# Antibody Fv variants against a DUF448 domain-containing protein

The target is a DUF448 domain-containing protein from an Actinomycetes bacterium.

Target sequence: MKAVRTCIGCRSRDERDLLTRVVLAGNTVVVDSSATAPGRGAWVHPTTDCVKNAISRGGLSRSFRRSGPFDSGGLLAHITTEKVEG

Starting Fv, numbered sequentially along each chain: VH: QVQLQQSGPRLVRPSQTLSLTCAISGDSITNTDVYWSWIRQSPSRGLEWLGRTFYLQKWFNDYAVSVKSRITVNPDTSRNQFTLQLNSVTPEDTALYYCAREKLAPSLRPSSYFDYWGQGTLVTVSS VL: QSALTQPASVSGSPGQSITISCTGTSSEIGKGNNVNWYQQHPDKAPKVLLYEVSKRPSGVSSRFSGSKSGNTASLTISGLQAEDQADYHCSSRAIRLSWVFGGGTKLTVL

In silico complex, binder last:
């Protein structure tokens, strides 16, 4: 059985391989690509809907149990990295 | 009060680019609680969402799979408007085109609905 | 993009209740809560009646109610009035996908 997590953007459960883990470093939202960073983590679909809702509608604050504002530039860049070929 | 005013040509020849403009009054195109969408309507396919643009620290786009290879939606912050460009049109692109504001619902989930619509522009693609 | 299934037409008499169905996939309706309903009078843009299956925006009459069972969402209009004669569209959005609409239902008030 594959591991399942709840997306903080849409509140739906999905396979963790389809989600992006983020952690908080100070007030900065840091993408944890390997899903190994210590501390409280949150999971979000790397889609515009889910990331926007997590940032704009309180998903980050609820998951990290802290008031914002948060620096979410790294998470936003993660969903828009289509500009460079790997 | 939010109003969306559409403009653009109503007759487009096959293989050309369909271009429409939606001017916004009573709201800002950079409002982070909304998306700015284009939707079309035809007798054969009904309502069909085409794509959207929105601002959250920078500009993002989402496009319907059916038109993704041909569509561009561009914001213009200086004029508080956004445009639809649909390339390589065929007669099957003949439709009534609407711009619409997609409002985020007061919800913890990514729920939204189209609360303000432009007046509609009937675009005919014909020789 | 797929379409949601609605009956082509329904009818009712003033004062009666009618129900319009909207059937899709599990991801479109069954597991999702992103089901909206729109009313469209002739030559007018659609107007939202319900969002999140059953919630009404400010200014929408409580005569309009919504529900979902399995992969089918339903719009119920109680106390039918002549001005309810219009087309009704359901819509849904699956996660990471486009908005999809139903084909529309023409309501005739007899």
């Amino acid at each position: 059985m594959k591991a399942v997590r709840t997306c903080i953007g849409c509140r739906s459960r999905d396979e963790r391989d389809l989600l992006t883990r983020v952690v908080l470093a100070g007030n900065t939202v840091v993408v944890d690509s390997s899903a190994t960073a210590p501390g409280r983590g949150a999971w979000v679909h790397p889609t515009t809907d889910c990331v926007k809702n997590a940032i704009s509608r309180g998903g980050l604050s609820r998951s990290f149990r802290r008031s914002g504002p948060f620096d979410s530039g790294g998470l936003l860049a993660h969903i828009t990295t289509e500009k460079v070929e790997g | 009060q939010v109003q969306l005013q559409q403009s653009g040509p109503r007759l487009v020849r096959p293989s050309q680019t369909l271009s429409l403009t939606c001017a916004i009054s009573g709201d800002s195109i950079t409002n982070t609680d909304v998306y700015w969408s284009w939707i079309r309507q035809s007798p054969s396919r009904g309502l069909e969402w085409l794509g959207r643009t929105f601002y959250l620290q920078k500009w993002f786009n989402d496009y319907a799979v059916s038109v993704k290879s041909r569509i561009t939606v561009n914001p213009d912050t200086s004029r508080n408007q956004f445009t639809l460009q649909l390339n390589s049109v065929t007669p099957e692109d003949t439709a009534l085109y609407y711009c619409a504001r997609e409002k985020l619902a007061p919800s913890l989930r990514p729920s939204s609905y189209f609360d303000y619509w432009g007046q509609g522009t009937l675009v005919t693609v014909s020789s | 993009q797929s379409a949601l299934t609605q009956p082509a037409s329904v009818s009712g008499s003033p004062g009666q209740s009618i129900t319009i169905s909207c059937t899709g996939t599990s991801s479109e309706i069954g597991k999702g809560n992103n089901v909206n309903w729109y009313q469209q009078h002739p030559d007018k843009a659609p107007k939202v009646l319900l969002y999140e299956v059953s919630k009404r925006p400010s200014g929408v009459s409580s005569r309009f109610s919504g529900s979902k069972s399995g992969n089918t969402a339903s719009l119920t209009i109680s106390g039918l009035q002549a001005e309810d004669q219009a087309d009704y569209h359901c819509s849904s959005r699956a996660i990471r996908l486009s908005w999809v609409f139903g084909g529309g239902t023409k309501l005739t008030v007899l």

All structures and outcomes here are computed predictions, with no binding measured.

## Candidate 1: H:Y35F and H:F60L

H:Y35 hydrogen-bonds to target D49 and rests against K52, while H:F60 touches L76, I79 and T80. (H: and L: mark the antibody's heavy and light chains; unprefixed residues are the target's.)

Predicted affinity holds steady, so the starting design remains the parent, meaning the best so far. H:F35 keeps only K52 and H:L60 only T80, suggesting that the lost contacts matter little here.

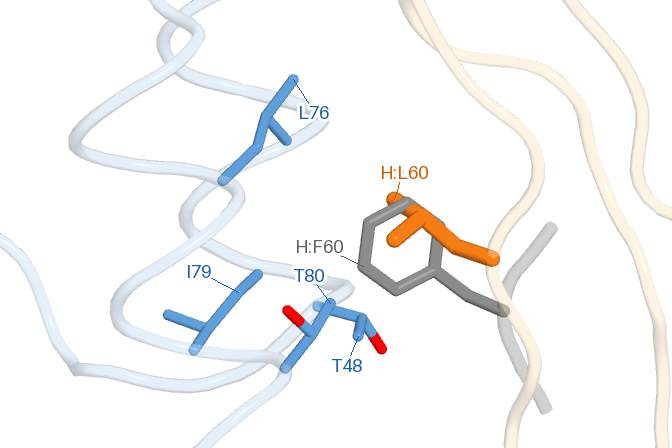
H:F60L beside target T48, L76, I79 and T80, with the old side chain gray, the new one orange and target residues blue. Dashes in these pictures mark polar contacts in a single prediction; a bond that most other predictions lack is treated as absent in the text.

## Candidate 2: H:F54D and L:R96K

H:F54 lies against T48 and K52, and L:R96 against H45 and T47. With both replaced, predicted affinity falls. There is no reliable pose to inspect. Trading an aromatic ring for a charge could spoil the packing, but neither change is tested alone.

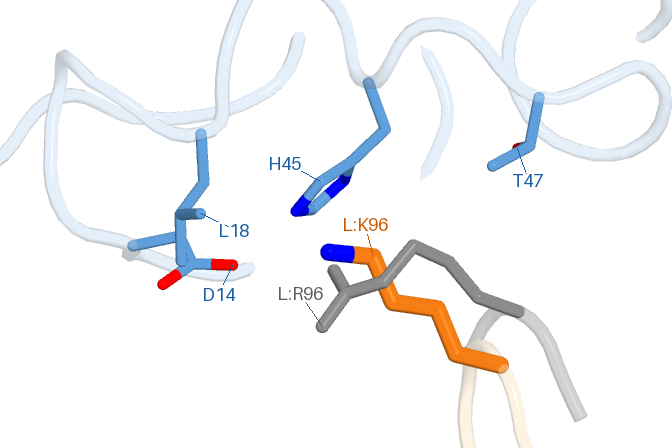
L:R96K with target D14, L18, H45 and T47.

## Candidate 3: L:R93F

In CDR-L3, L:R93 forms a salt bridge with D49. Phenylalanine here makes predicted affinity fall. The complex cannot be placed with confidence, but a likely cause is that a neutral ring cannot replace the charge pair.

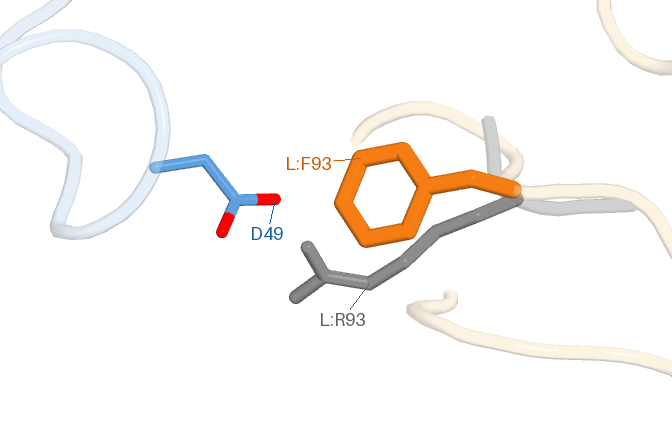
L:R93F laid onto the parent's pose, near target D49.

## Candidate 4: H:F54W

This change enlarges the ring that meets T48 and K52. Predicted affinity falls, and the modelled pose is too uncertain to give contacts. Being aromatic is apparently not enough, and tryptophan may be too bulky for the space.

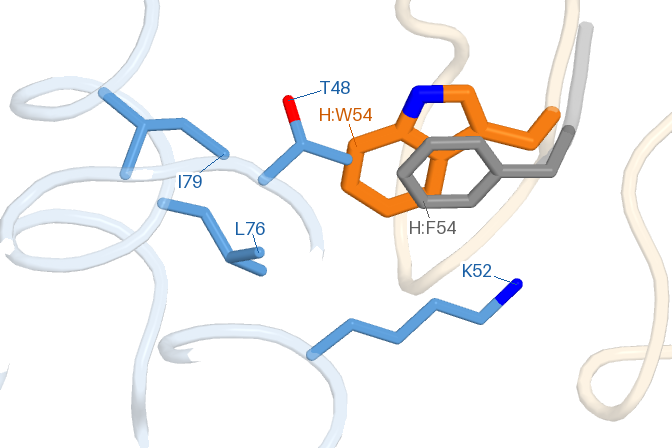
H:F54W among target T48, K52, L76 and I79.

## Candidate 5: H:S107Y and H:L108E

In CDR-H3, H:S107 grazes R57 and H:L108 makes a backbone hydrogen bond to N53. The pair leaves predicted affinity about level and is not kept.

H:Y107 leans on R57, hydrogen-bonds to R62 and takes over the backbone bond to N53. However, H:E108 only brushes C10, and H:F60 loses T80. The gains and losses may cancel.

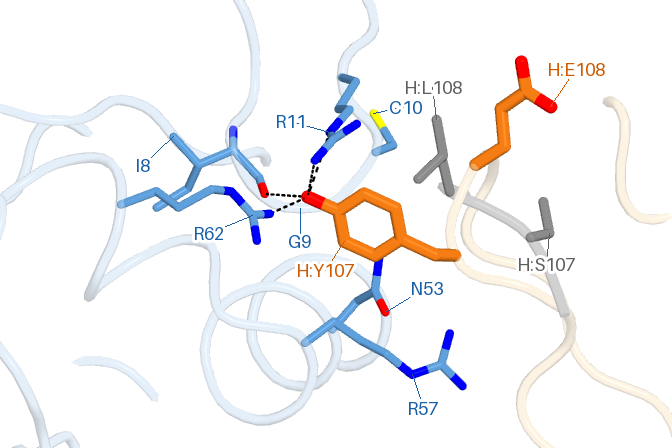
H:S107Y and H:L108E near target C10, R11, N53, R57 and R62, with the parent laid onto the new pose.

## Candidate 6: H:L104D

H:L104 sits against K52. With aspartate in its place, predicted affinity rises, and this candidate becomes the parent.

H:D104 forms a salt bridge with K52. Leucine can only pack against a lysine, whereas a carboxylate also complements its charge. That seems to outweigh losing the hydrogen bond from H:Y35 to D49.

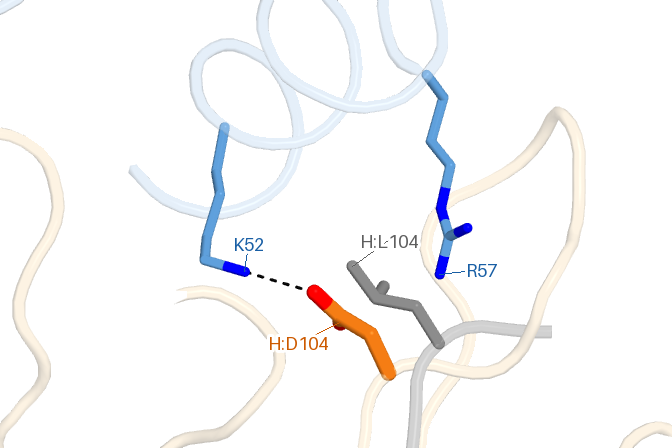
H:L104D with target K52 and R57.

## Candidate 7: L:R96D and L:S98I

L:R96 touches T47 in this parent, while L:S98 has no lasting target contact. Predicted affinity falls.

Neither new residue holds a contact, and the pose shifts. H:L56 reaches I55 and H:K58 forms a salt bridge with E82, while H:Q57 leaves L76. An acid may be unwelcome near target D14, but the contacts do not reveal which change is responsible.

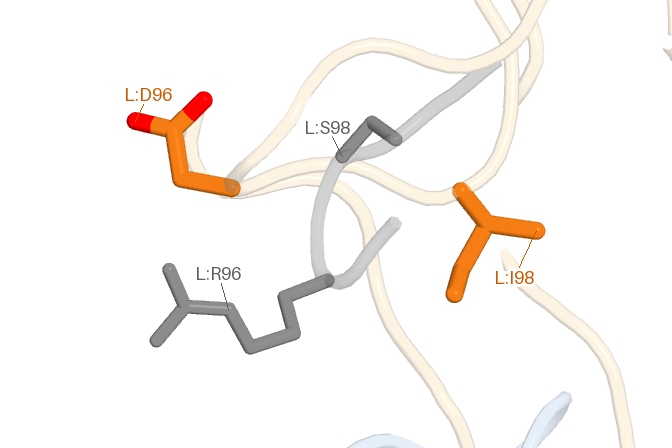
L:R96D and L:S98I with the parent laid onto the new pose and no target residue close enough to draw.

## Candidate 8: H:P110E

H:P110 nestles among G9, C10, D49, C50 and N53. Glutamate brings a large fall in predicted affinity.

No trustworthy pose emerges. Judging from the parent, the change would push a longer, negative side chain into a snug site beside D49, and also remove proline's restraint on the loop.

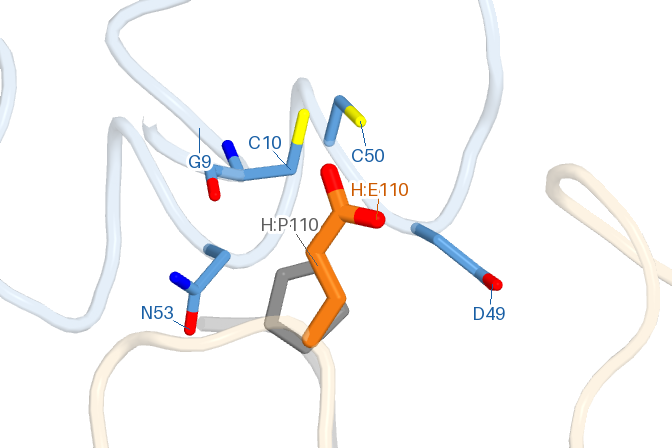
H:P110E laid onto the parent's pose, among target G9, C10, D49, C50 and N53.

## Candidate 9: H:L56F and H:P106K

H:L56 contacts K52 and L76, and H:P106 just reaches R57. Predicted affinity rises sharply, and both changes pass into the new parent.

H:F56 spreads across K52, I55, S56 and L76, all in helices, while H:K106 lies along R57. Elsewhere, H:Y35 gains a hydrogen bond to K52 and H:F60 meets T48, though H:F54 leaves K52 and H:A105 loses its backbone bond to R57. The broad ring probably covers the helical surface better than leucine, but the lysine may share the credit.

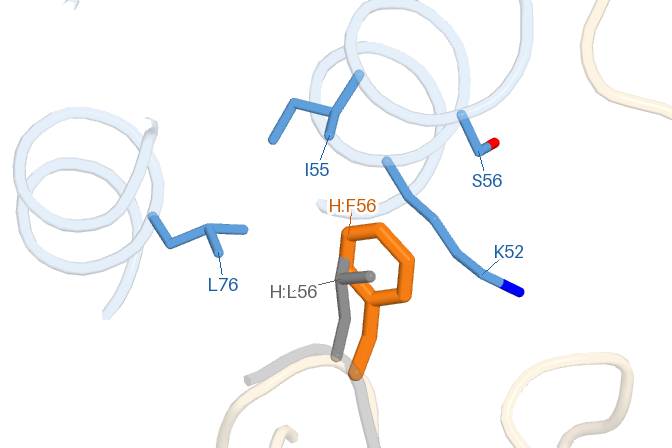
H:L56F with target K52, I55, S56 and L76.

## Candidate 10: H:F56I and L:I95L

H:F56 covers that helical patch, and L:I95 rests on C10 and H45. The result is a steep fall in predicted affinity.

H:I56 retains only K52, and L:L95 merely skims T47. The H:Y35 bond to K52 also goes, along with the packing of H:Q57 on L76 and H:F60 on T48. Both replacements are hydrophobic, so shape is the likely problem, at either site or both.

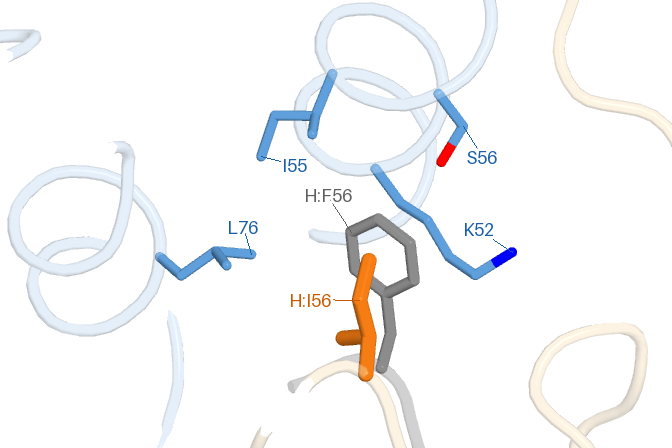
H:F56I beside target K52, I55, S56 and L76.

## Candidate 11: L:R96G

L:R96 now has a salt bridge to D14, a hydrogen bond to H45 and contact with T47. Removing its side chain leaves predicted affinity essentially unchanged, and the parent stays.

L:G96 hardly reaches T47, while H:K58 gains a hydrogen bond to T80 and L:I95 meets C50. These may compensate, or the arginine's interactions may barely repay the cost of taking it out of water.

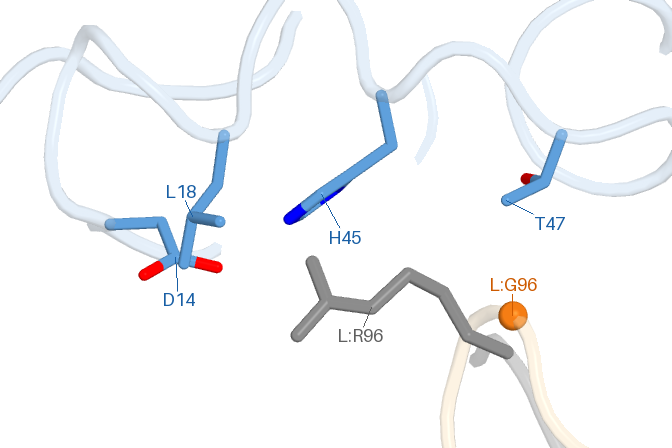
L:R96G near target D14, L18, H45 and T47.

## Candidate 12: H:D104T

Threonine replaces the aspartate that pairs with K52. Predicted affinity falls a long way.

H:T104 makes only glancing contact with D49, and the pose moves. H:Y35 regains its bond to D49, but H:Q57 loses L76 and H:F60 loses T48 and I79. Both leucine and threonine fare worse than aspartate, which points to the charge pair as an anchor.

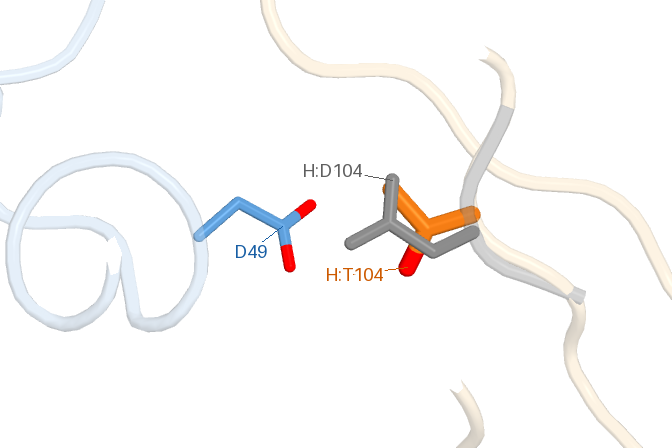
H:D104T near target D49, with the parent laid onto the new pose.

## Candidate 13: H:K58S

In the parent, H:K58 only brushes A77. Serine makes little difference to predicted affinity and is not carried forward. It has no stable target contact, which suggests the lysine contributes little.

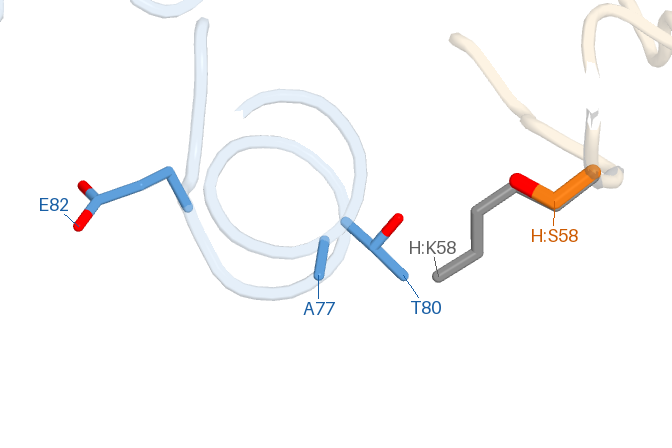
H:K58S with target A77, T80 and E82.

## Candidate 14: H:K58I

The same lysine at the edge of A77 becomes isoleucine. Predicted affinity rises, making this the parent.

H:I58 settles against L76, joining H:F56, H:Q57 and H:F60. Since serine also removes the charge but brings no benefit, the added hydrophobic contact is the likelier explanation.

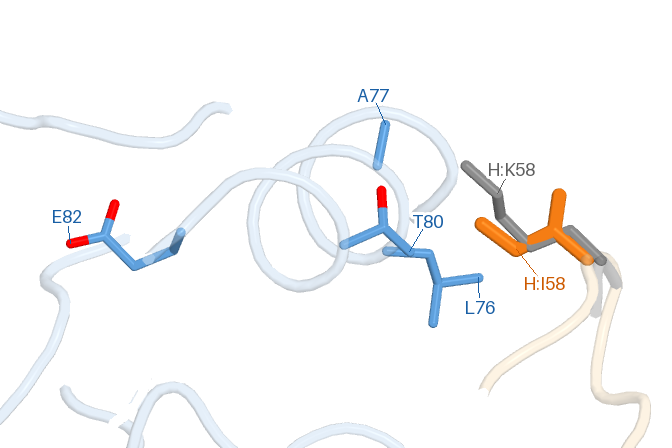
H:K58I with target L76, A77, T80 and E82.

## Candidate 15: H:D33P and H:L108I

H:D33 grazes K52, while H:L108 touches R11 and makes a backbone bond to N53. Together, the changes cause predicted affinity to fall.

Both new residues keep those contacts, but neighboring H:T32 loses its backbone hydrogen bond to K52. Proline may distort CDR-H1, although a cost from H:I108 cannot be excluded.

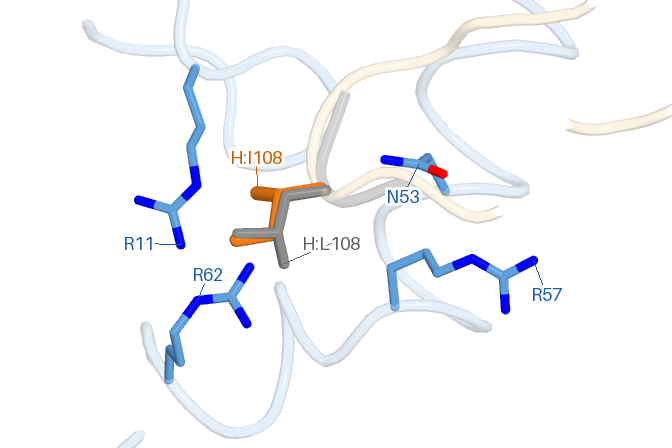
H:L108I near target R11, N53, R57 and R62.

## Candidate 16: H:F56L and H:F60L

H:F56 spans K52, I55, S56 and L76, and H:F60 meets T48, L76 and I79. With two leucines, predicted affinity falls.

H:L56 keeps only K52, and H:L60 keeps T48 and I79, so both lose L76. The H:Y35 bond to K52 goes too, and new contacts elsewhere, including H:R109 with S12, apparently do not compensate. Candidate 1 tolerates H:F60L, making H:F56L the stronger suspect, though the parents differ.

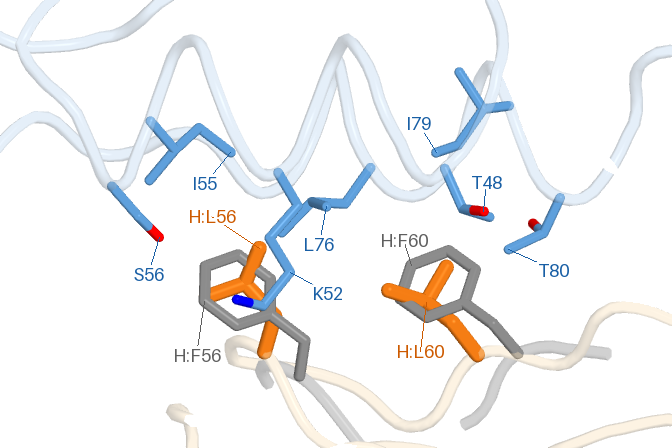
H:F56L and H:F60L among target T48, K52, I55, S56, L76, I79 and T80.

## The best design: H:L56F, H:K58I, H:L104D and H:P106K

Candidate 14 ranks highest, with a confidently modelled interface and predicted affinity far above that of the starting design.

Its sequence: VH: QVQLQQSGPRLVRPSQTLSLTCAISGDSITNTDVYWSWIRQSPSRGLEWLGRTFYFQIWFNDYAVSVKSRITVNPDTSRNQFTLQLNSVTPEDTALYYCAREKDAKSLRPSSYFDYWGQGTLVTVSS VL: QSALTQPASVSGSPGQSITISCTGTSSEIGKGNNVNWYQQHPDKAPKVLLYEVSKRPSGVSSRFSGSKSGNTASLTISGLQAEDQADYHCSSRAIRLSWVFGGGTKLTVL

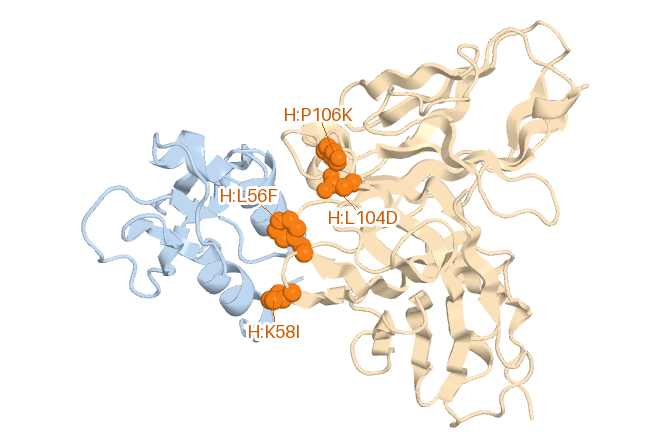
The whole final complex, with the target pale blue, the binder pale orange and side chains that differ from the start as orange spheres.

## What this target wants from a binder

The predictions favor complementary charges at K52 and D49: aspartate at H:104 for the former and arginine at L:93 for the latter, which also pairs with H:R52. On the helical surface around I55 and L76, they favor hydrophobic coverage from phenylalanine at H:56 and isoleucine at H:58.

They also favor keeping the compact proline at H:110 and phenylalanine at H:54. H:K106, L:I95 and H:D33 are reasonable to retain, though none is tested alone. L:96 can lose its side chain at little predicted cost.

For predicted affinity, the changes to avoid are those that break the charge pairs at H:104 or L:93, put glutamate at H:110 or put tryptophan at H:54. Paired changes also argue, less firmly, against smaller aliphatic residues at H:56, proline at H:33 and aspartate at H:54 or L:96.